# Mutating a minibinder against an Acinetobacter monooxygenase

The target is antibiotic biosynthesis monooxygenase from Acinetobacter.

Target sequence: MFIAIYRFKIHVGMEADFIRAWKVRTEGIYLLLGSLGSRLHKETKTDDYIGYAQWPTQEIWENTQFNLLNSDTYPDYKKAGEMMKKTIKHSETILELEVEADYLHKFPFAFI

Starting binder: SKSLMTQIMELMRIAEEYAMRGDPEAIRALQEAEAVRQRTIASKSEAERLRLLQEIKRIFEDYVPRLAERLQ

Here is the predicted structure of the unmutated complex.
């Protein structure tokens, strides 16, 4: 399983619009392009957001045609992409990872 | 009224919540939707992808009202 990590720097005052657009856009990536899901994080000591995305393989992620979501056939995904572009000051892929060992507990003891 | 993509996103979140709680109908709906999602990923036709997204919506629209009835 491959992990991509992104840094997003967002224009001041546009953070809520970015988060809303990211939620819609990532769902399109999952449903149409075959990602395995994602998470958005606020970095605690900066103004930046950190995206975490799971993919079956690095090759699938590298070869994904994200511009397929820009079609008029998917107006919500298209609008979300446009809003992300408007809200993002800078974005960067900061880490490309293969999962070496997965020791995350699926059900934390306190919530069973 | 809400768009297709927004409806799918909202309905799927409900199904995922109840699947995490062990609801077997939620688990079956997610499994059925996953099979359809694999077909959307493999499709080369935008019209077919849109139809398959509508099928995913329908799977969750069949589940969510039944859940609501059970919770009354």

Every structure and effect reported here comes from computer modelling of the interface, not from measurement.

## The binder's N-terminal loop

Round 1. Binder S3, in the loop before helix 1, hydrogen-bonds to target D76. Does S3P damage predicted binding?

Prediction: It doesn't; modelled binding improves, and S3P joins the parent, the best design so far. P3 rests against target D76 and Y77. Binder M5 trades target Y74 and D76 for G28, L31 and L32, while binder R13 loses its salt bridge to target E27. Proline may stiffen the loop and help seat M5 in a more hydrophobic spot.

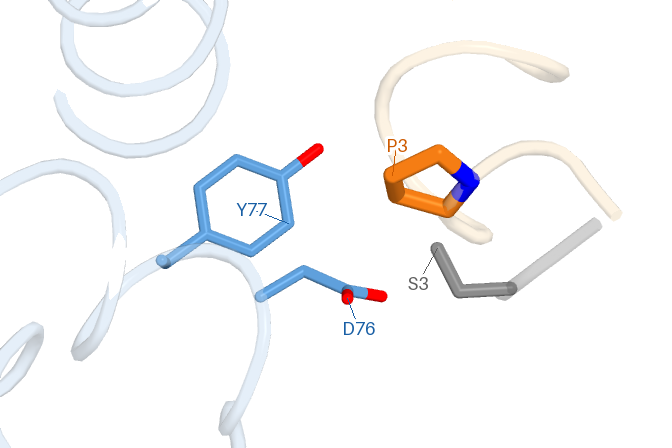
S3P beside target D76 and Y77, with the old side chain gray, the new one orange and target residues blue. Only one of the repeated predictions is pictured each time, with dashes for its possible hydrogen bonds; only those that persist from model to model count as bonds in the text.

## Helices 2 and 3 and their surroundings

Round 2. Binder I41, in helix 2, lies against target L33 and G34, and binder L50, in helix 3, against target T73 and Y74. Is the I41T/L50Y variant worth synthesizing for tighter binding?

Prediction: No, it is expected to bind far worse. T41 still reaches target L33 and G34 and adds L32, but Y50 only grazes target Y74. The ring may fit poorly, or threonine may be too polar for its neighbours.

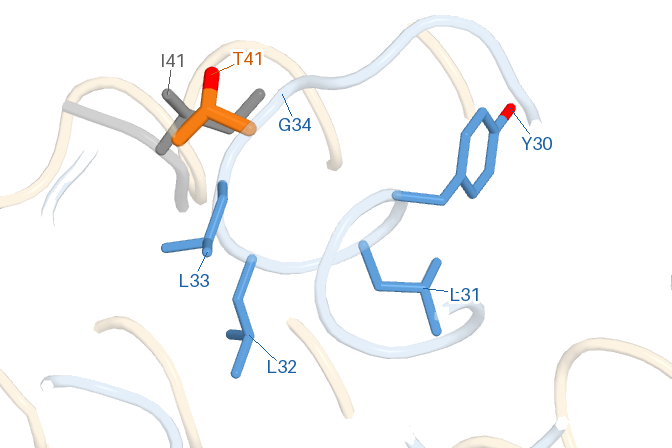
I41T beside the target stretch from Y30 to G34.

Round 3. Binder E46, in helix 3, touches target T73 and Y74 and hydrogen-bonds to the latter. Is E46L predicted to improve on the parent?

Prediction: No, it is a large step backward. Leucine touches both residues but makes no hydrogen bond, suggesting that this position needs polar chemistry as well as contact.

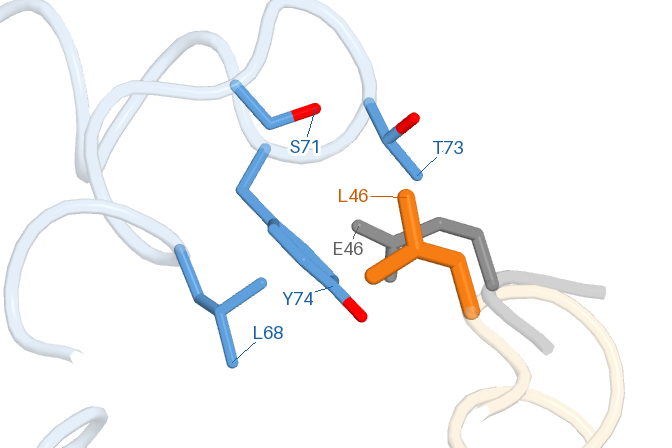
E46L with target L68, S71, T73 and Y74.

Round 4. In helix 2, binder R37 hydrogen-bonds to the backbone of target Y30 and S35 and leans on Y30 and L31. Binder T40 skims target L31 and L32. Is R37Q/T40F affinity-enhancing, affinity-reducing or affinity-neutral?

Prediction: Strongly affinity-reducing in the model. Q37 bonds to the backbone of target Y30 and L31 but no longer to S35, and F40 meets target L32 and Y74. Losing arginine's reach may be costly, though the added ring could also be responsible.

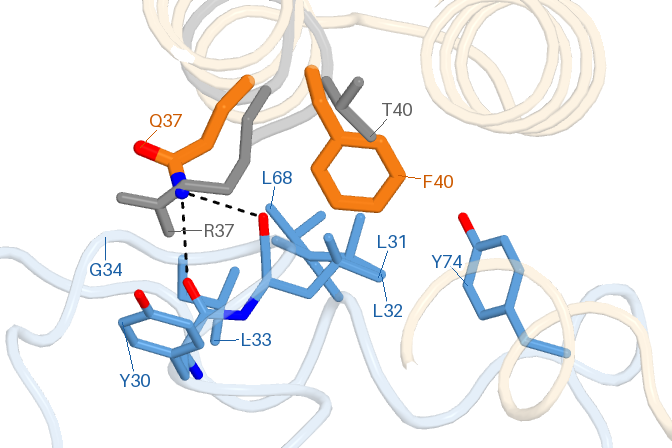
R37Q and T40F near target Y30, L31, L32 and Y74, with the old binder laid onto the new pose.

Round 5. Binder P3 contacts target D76 and Y77, and binder I41 contacts target L33 and G34. What is the call on P3L/I41S: keep, cut or indifferent?

Prediction: Cut; computed binding worsens sharply, and the binder cannot be placed reliably. A looser loop or the loss of isoleucine's hydrophobic bulk could be to blame.

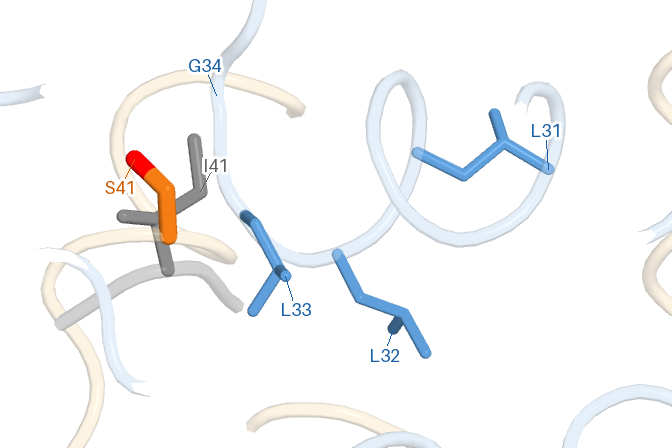
I41S with target L31, L32, L33 and G34.

Round 6. Binder M12, in helix 1, rests on target Y30, and binder E46 and L50 meet target T73 and Y74. Binder P65, in helix 3, has no lasting target contact. Is M12E/E46D/L50E/P65A an upgrade?

Prediction: No, a downgrade. E12 hydrogen-bonds to target Y30 and D46 to target T73, but E50 loses touch with the target. Trading leucine's packing for a charge plausibly hurts, although no single mutation is isolated.

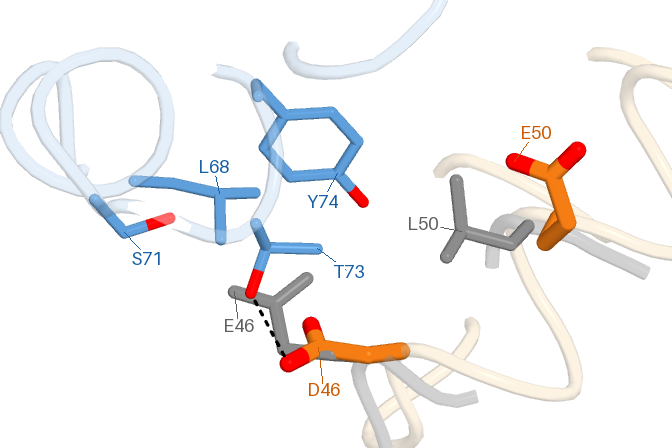
E46D and L50E with target L68, S71, T73 and Y74.

Round 7. The parent still has E46 and L50 against target T73 and Y74, with E46 hydrogen-bonded to Y74. Does E46D/L50I damage predicted binding?

Prediction: It doesn't; binding is computed to improve, and both mutations enter the parent. D46 hydrogen-bonds to both target T73 and Y74, while I50 brushes them. The shorter acid may suit this loop better, but the credit belongs to the pair. Round 6 also includes E46D, so its setback probably involves its other mutations.

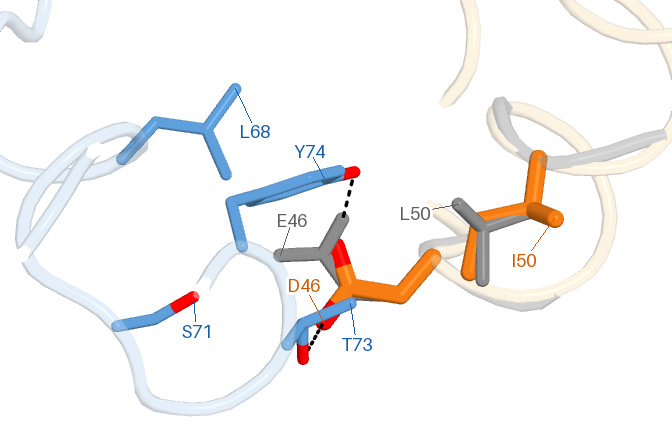
E46D and L50I with target L68, S71, T73 and Y74.

## Around the target's Y30, L31 and L32

Round 8. Binder M12 touches target Y30, and binder R37 holds the backbone of target Y30 and S35. In binder helix 3, R49 lies against target L32 and L68, and L53 against target L31 and L32. Is M12A/R37K/R49M/L53F worth making for tighter binding?

Prediction: No, it is predicted to bind far worse, and no dependable arrangement emerges. Lysine keeps the charge at position 37 but lacks arginine's broad hydrogen-bonding head, which is one possible cause among several.

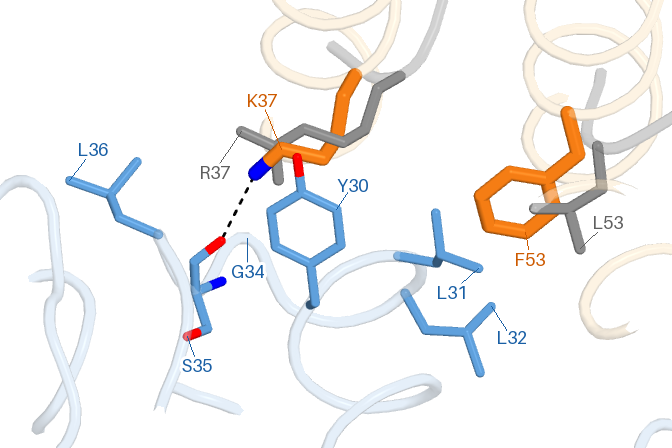
R37K and L53F near target Y30, L31, L32 and S35.

Round 9. In binder helix 1, M5 nestles against target G28, L31, L32 and Y77, Y18 has no persistent contact, and M20 meets target F107. Binder E34, in helix 2, grazes target Y30. Would M5F/Y18W/M20A/E34D be expected to improve on the parent?

Prediction: No, it is roughly equal, so the parent stays. F5 keeps methionine's partners and adds target E27, while A20 only skims target F107. W18 stays out of contact, and D34 still grazes target Y30. The mutations may each be neutral, or their effects may cancel.

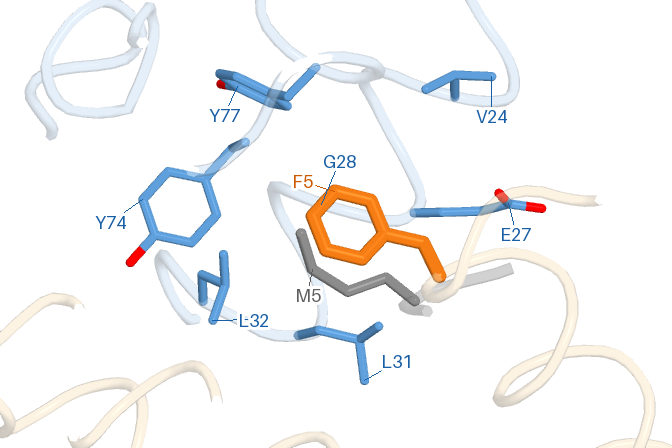
M5F among target E27, G28, L31, L32 and Y77.

Round 10. Binder M5 remains against target G28, L31, L32 and Y77. How would you categorise M5H: affinity-enhancing, affinity-reducing or affinity-neutral?

Prediction: Affinity-reducing, as modelled. H5 keeps target Y77 but leaves G28 and the two leucines for V24, E27 and D76. The salt bridge from binder R13 to target E27 returns without making up the loss. Histidine is probably too polar for the leucine patch.

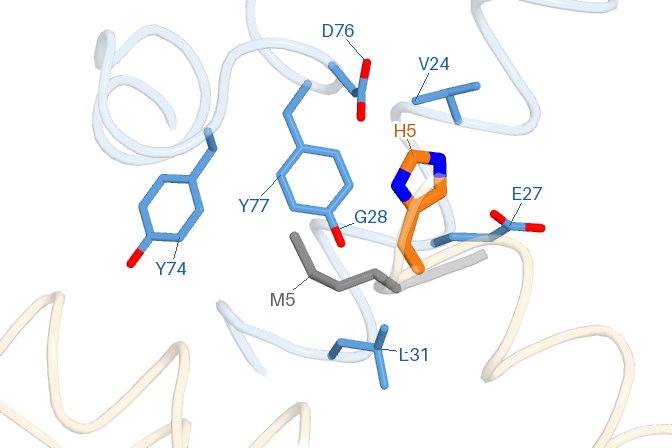
M5H near target V24, E27, L31, D76 and Y77.

Round 11. Binder R37 lies along target Y30 and L31 while bonding to the backbone of Y30 and S35. What is your call on R37F: keep, cut or indifferent?

Prediction: Cut; predicted binding falls steeply, leaving no trustworthy pose. This lone mutation shows that position 37 matters in the model. The likely reason is that a phenyl ring cannot donate hydrogen bonds to backbone carbonyls as arginine can.

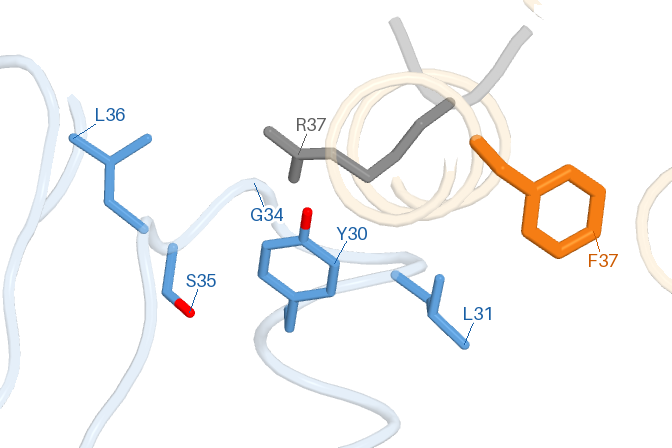
R37F near target Y30, L31 and S35, with the variant laid onto the parent's pose.

Round 12. Binder R49 stretches across target L32 and L68. Is R49F an upgrade?

Prediction: No, a large downgrade, with the binder's placement uncertain. The contacts do not explain this, since leucines usually welcome a hydrophobic partner. Arginine's flexibility or charge may matter.

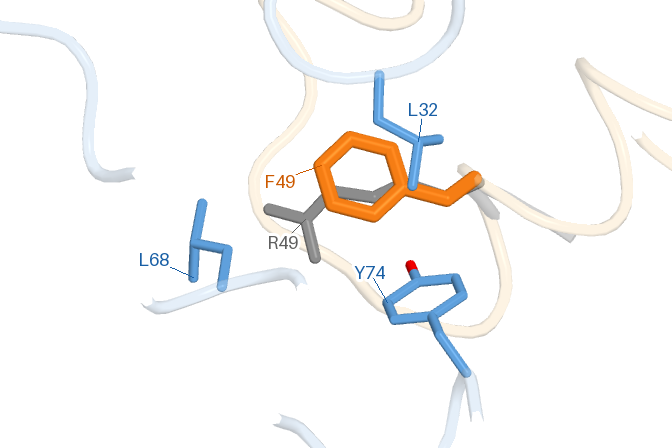
R49F with target L32, L68 and Y74.

## The target's loops at G34 and T73, and nearby contacts

Round 13. Binder P3 touches target D76 and Y77, and binder I41 touches target L33 and G34. Binder R37 bonds to the target backbone at Y30 and S35, and binder D46 to target T73 and Y74. Does P3H/R37V/I41Y/D46L harm predicted binding?

Prediction: It does; modelled binding suffers badly, and the new contacts cannot be read reliably. Two hydrogen-bonding side chains become hydrophobic together, a plausible cause given rounds 3 and 11.

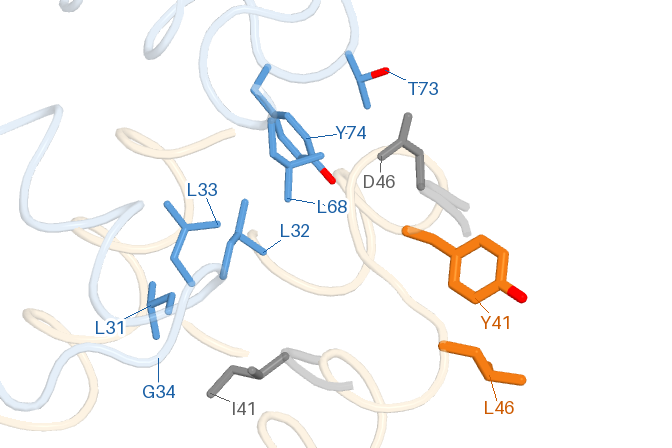
D46L and I41Y near target L33, G34, T73 and Y74, with the variant laid onto the parent's pose.

Round 14. Beside R37 and its backbone bonds, binder E34 brushes target Y30. Binder I41 and L53 together cover target L31 through G34. Does E34R/R37E/I41S/L53F merit synthesis if tighter binding is the goal?

Prediction: No, its expected binding is far worse, and the model settles on no clear pose. Glutamate at position 37 would face backbone carbonyls with no hydrogen to donate, though the other mutations may contribute.

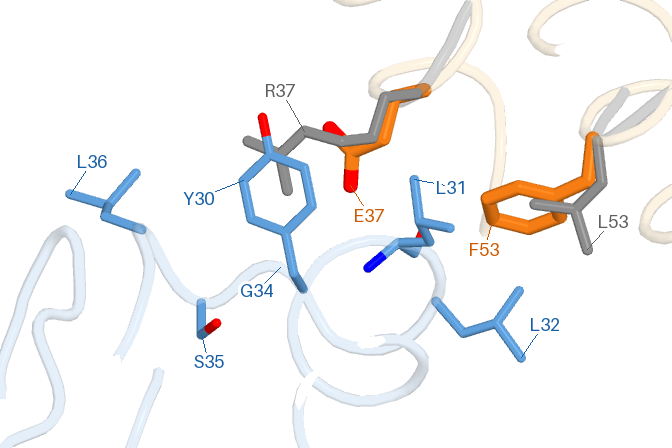
R37E and L53F near target Y30, L31, L32 and S35, with the variant laid onto the parent's pose.

Round 15. Binder D46 hydrogen-bonds to target T73 and Y74. Is D46I predicted to be an improvement on the parent?

Prediction: No, a long step backward, without a reliable placement. Like leucine in round 3, isoleucine has no polar group to offer this loop, which probably explains both losses.

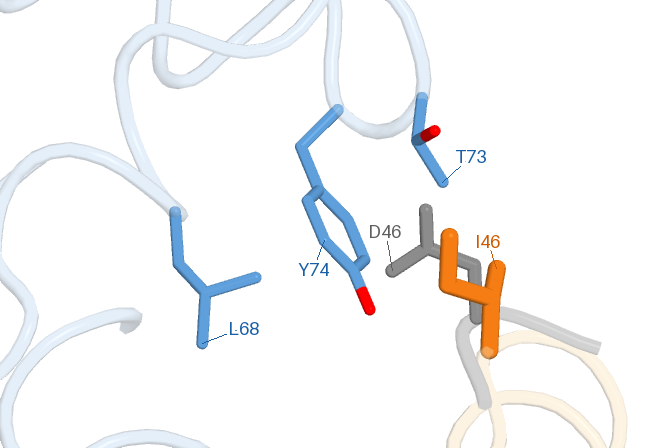
D46I with target L68, T73 and Y74.

## Helix 1 and its neighbours

Round 16. Binder M5 sits on target L31 and L32, and binder T6, next along helix 1, hydrogen-bonds to target E27 and has a backbone bond with Y77. Binder R37 bonds to target Y30 and S35, and binder D46 to target T73 and Y74. Does M5H/T6H/R37W/D46M enhance affinity, reduce it or leave it neutral?

Prediction: It greatly reduces computed affinity, and the complex is too uncertain to describe. Single mutations at binder positions 5, 37 and 46 already fare poorly, so several losses may combine here.

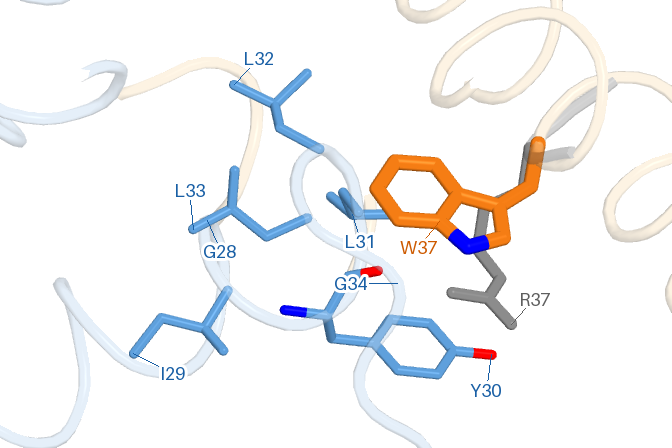
R37W beside target G28 through G34, with the variant laid onto the parent's pose.

Round 17. Binder P3 and M5 share target Y77, with M5 also on target L31 and L32. Binder E34 skims target Y30, whose backbone binder R37 holds. Keep, cut or indifferent for P3Q/M5Y/E34V/R37L?

Prediction: Cut; binding is predicted to be much weaker, with no convincing pose. Leucine cannot make arginine's side-chain hydrogen bonds, which may be enough to explain the result, so little can be concluded about M5Y itself.

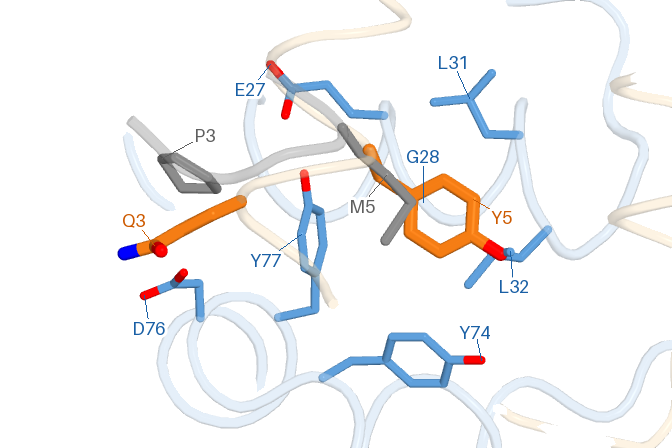
M5Y and P3Q near target L31, L32, D76 and Y77, with the variant laid onto the parent's pose.

Round 18. Binder M5 contacts target G28, L31, L32 and Y77. Binder M12 and M20 meet target Y30 and F107 respectively, and binder P65 has no stable partner. Is M5F/M12K/M20A/P65A an upgrade?

Prediction: Yes, an upgrade, and all four mutations pass into the parent. F5 adds target E27 to methionine's contacts, K12 and A20 retain target Y30 and F107, and A65 stays clear. Binder I50 now rests on target Y74. The ring may fill its site more fully, but round 9 also has M5F and M20A and gains nothing. The contacts do not clearly explain the difference.

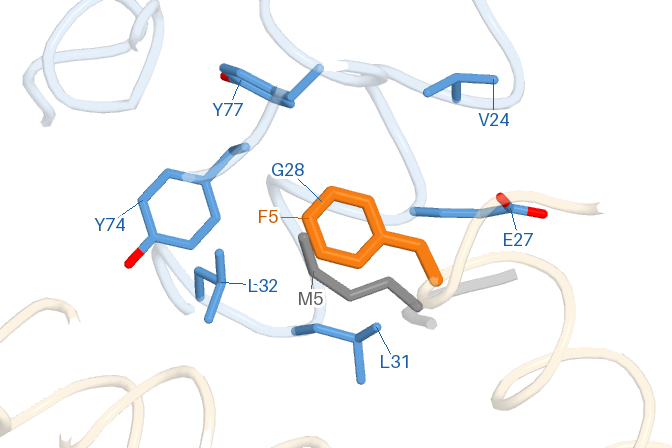
M5F with target E27, G28, L31, L32, Y74 and Y77.

Round 19. Binder T6 hydrogen-bonds to target E27. Does T6Y damage predicted binding?

Prediction: It does; computed binding suffers greatly, and the parent keeps T6. Y6 loses the bond and scarcely reaches target E27. Tyrosine probably holds its hydroxyl too far from the helix to stand in for threonine's.

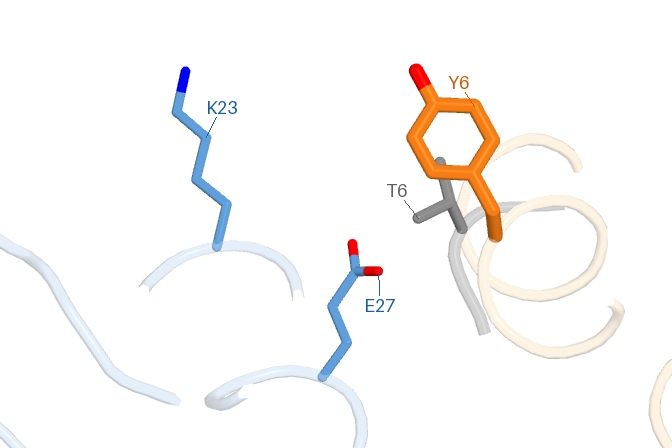
T6Y with target K23 and E27.

## The whole interface

The best design comes from round 18 and carries S3P, M5F, M12K, M20A, E46D, L50I and P65A. It is predicted to bind far better than the starting binder, with a confidently modelled interface.

Best binder: SKPLFTQIMELKRIAEEYAARGDPEAIRALQEAEAVRQRTIASKSDAERIRLLQEIKRIFEDYVARLAERLQ

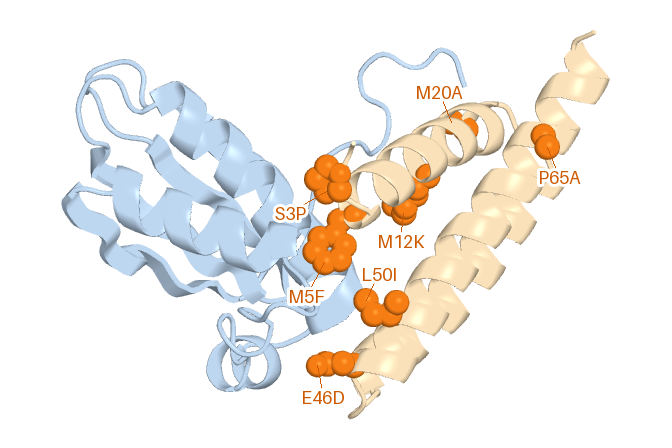
The final complex, with the target pale blue, the binder pale orange and side chains that differ from the start as orange spheres.

The predictions favor hydrophobic cover for target L31 through G34, supplied by binder F5, I8, M9, I41 and L53. Binder position 5 accepts methionine or phenylalanine, while histidine does worse. Proline is preferred to serine at position 3, and position 50 does well with leucine or isoleucine against target T73 and Y74.

Around that patch, they favor hydrogen bonds from side chains of suitable reach: arginine at binder position 37 for the backbone of target Y30 and S35, an acid at 46 for target T73 and Y74, and threonine at 6 for target E27. Binder positions 12, 20 and 65 tolerate some change, and the salt bridge from binder R13 appears dispensable.

They argue against replacing binder R37, putting a hydrophobic residue at 46, or introducing tyrosine at 6 or phenylalanine at 49. Binder I41 and L53 also seem best retained, although each is only ever changed alongside other mutations.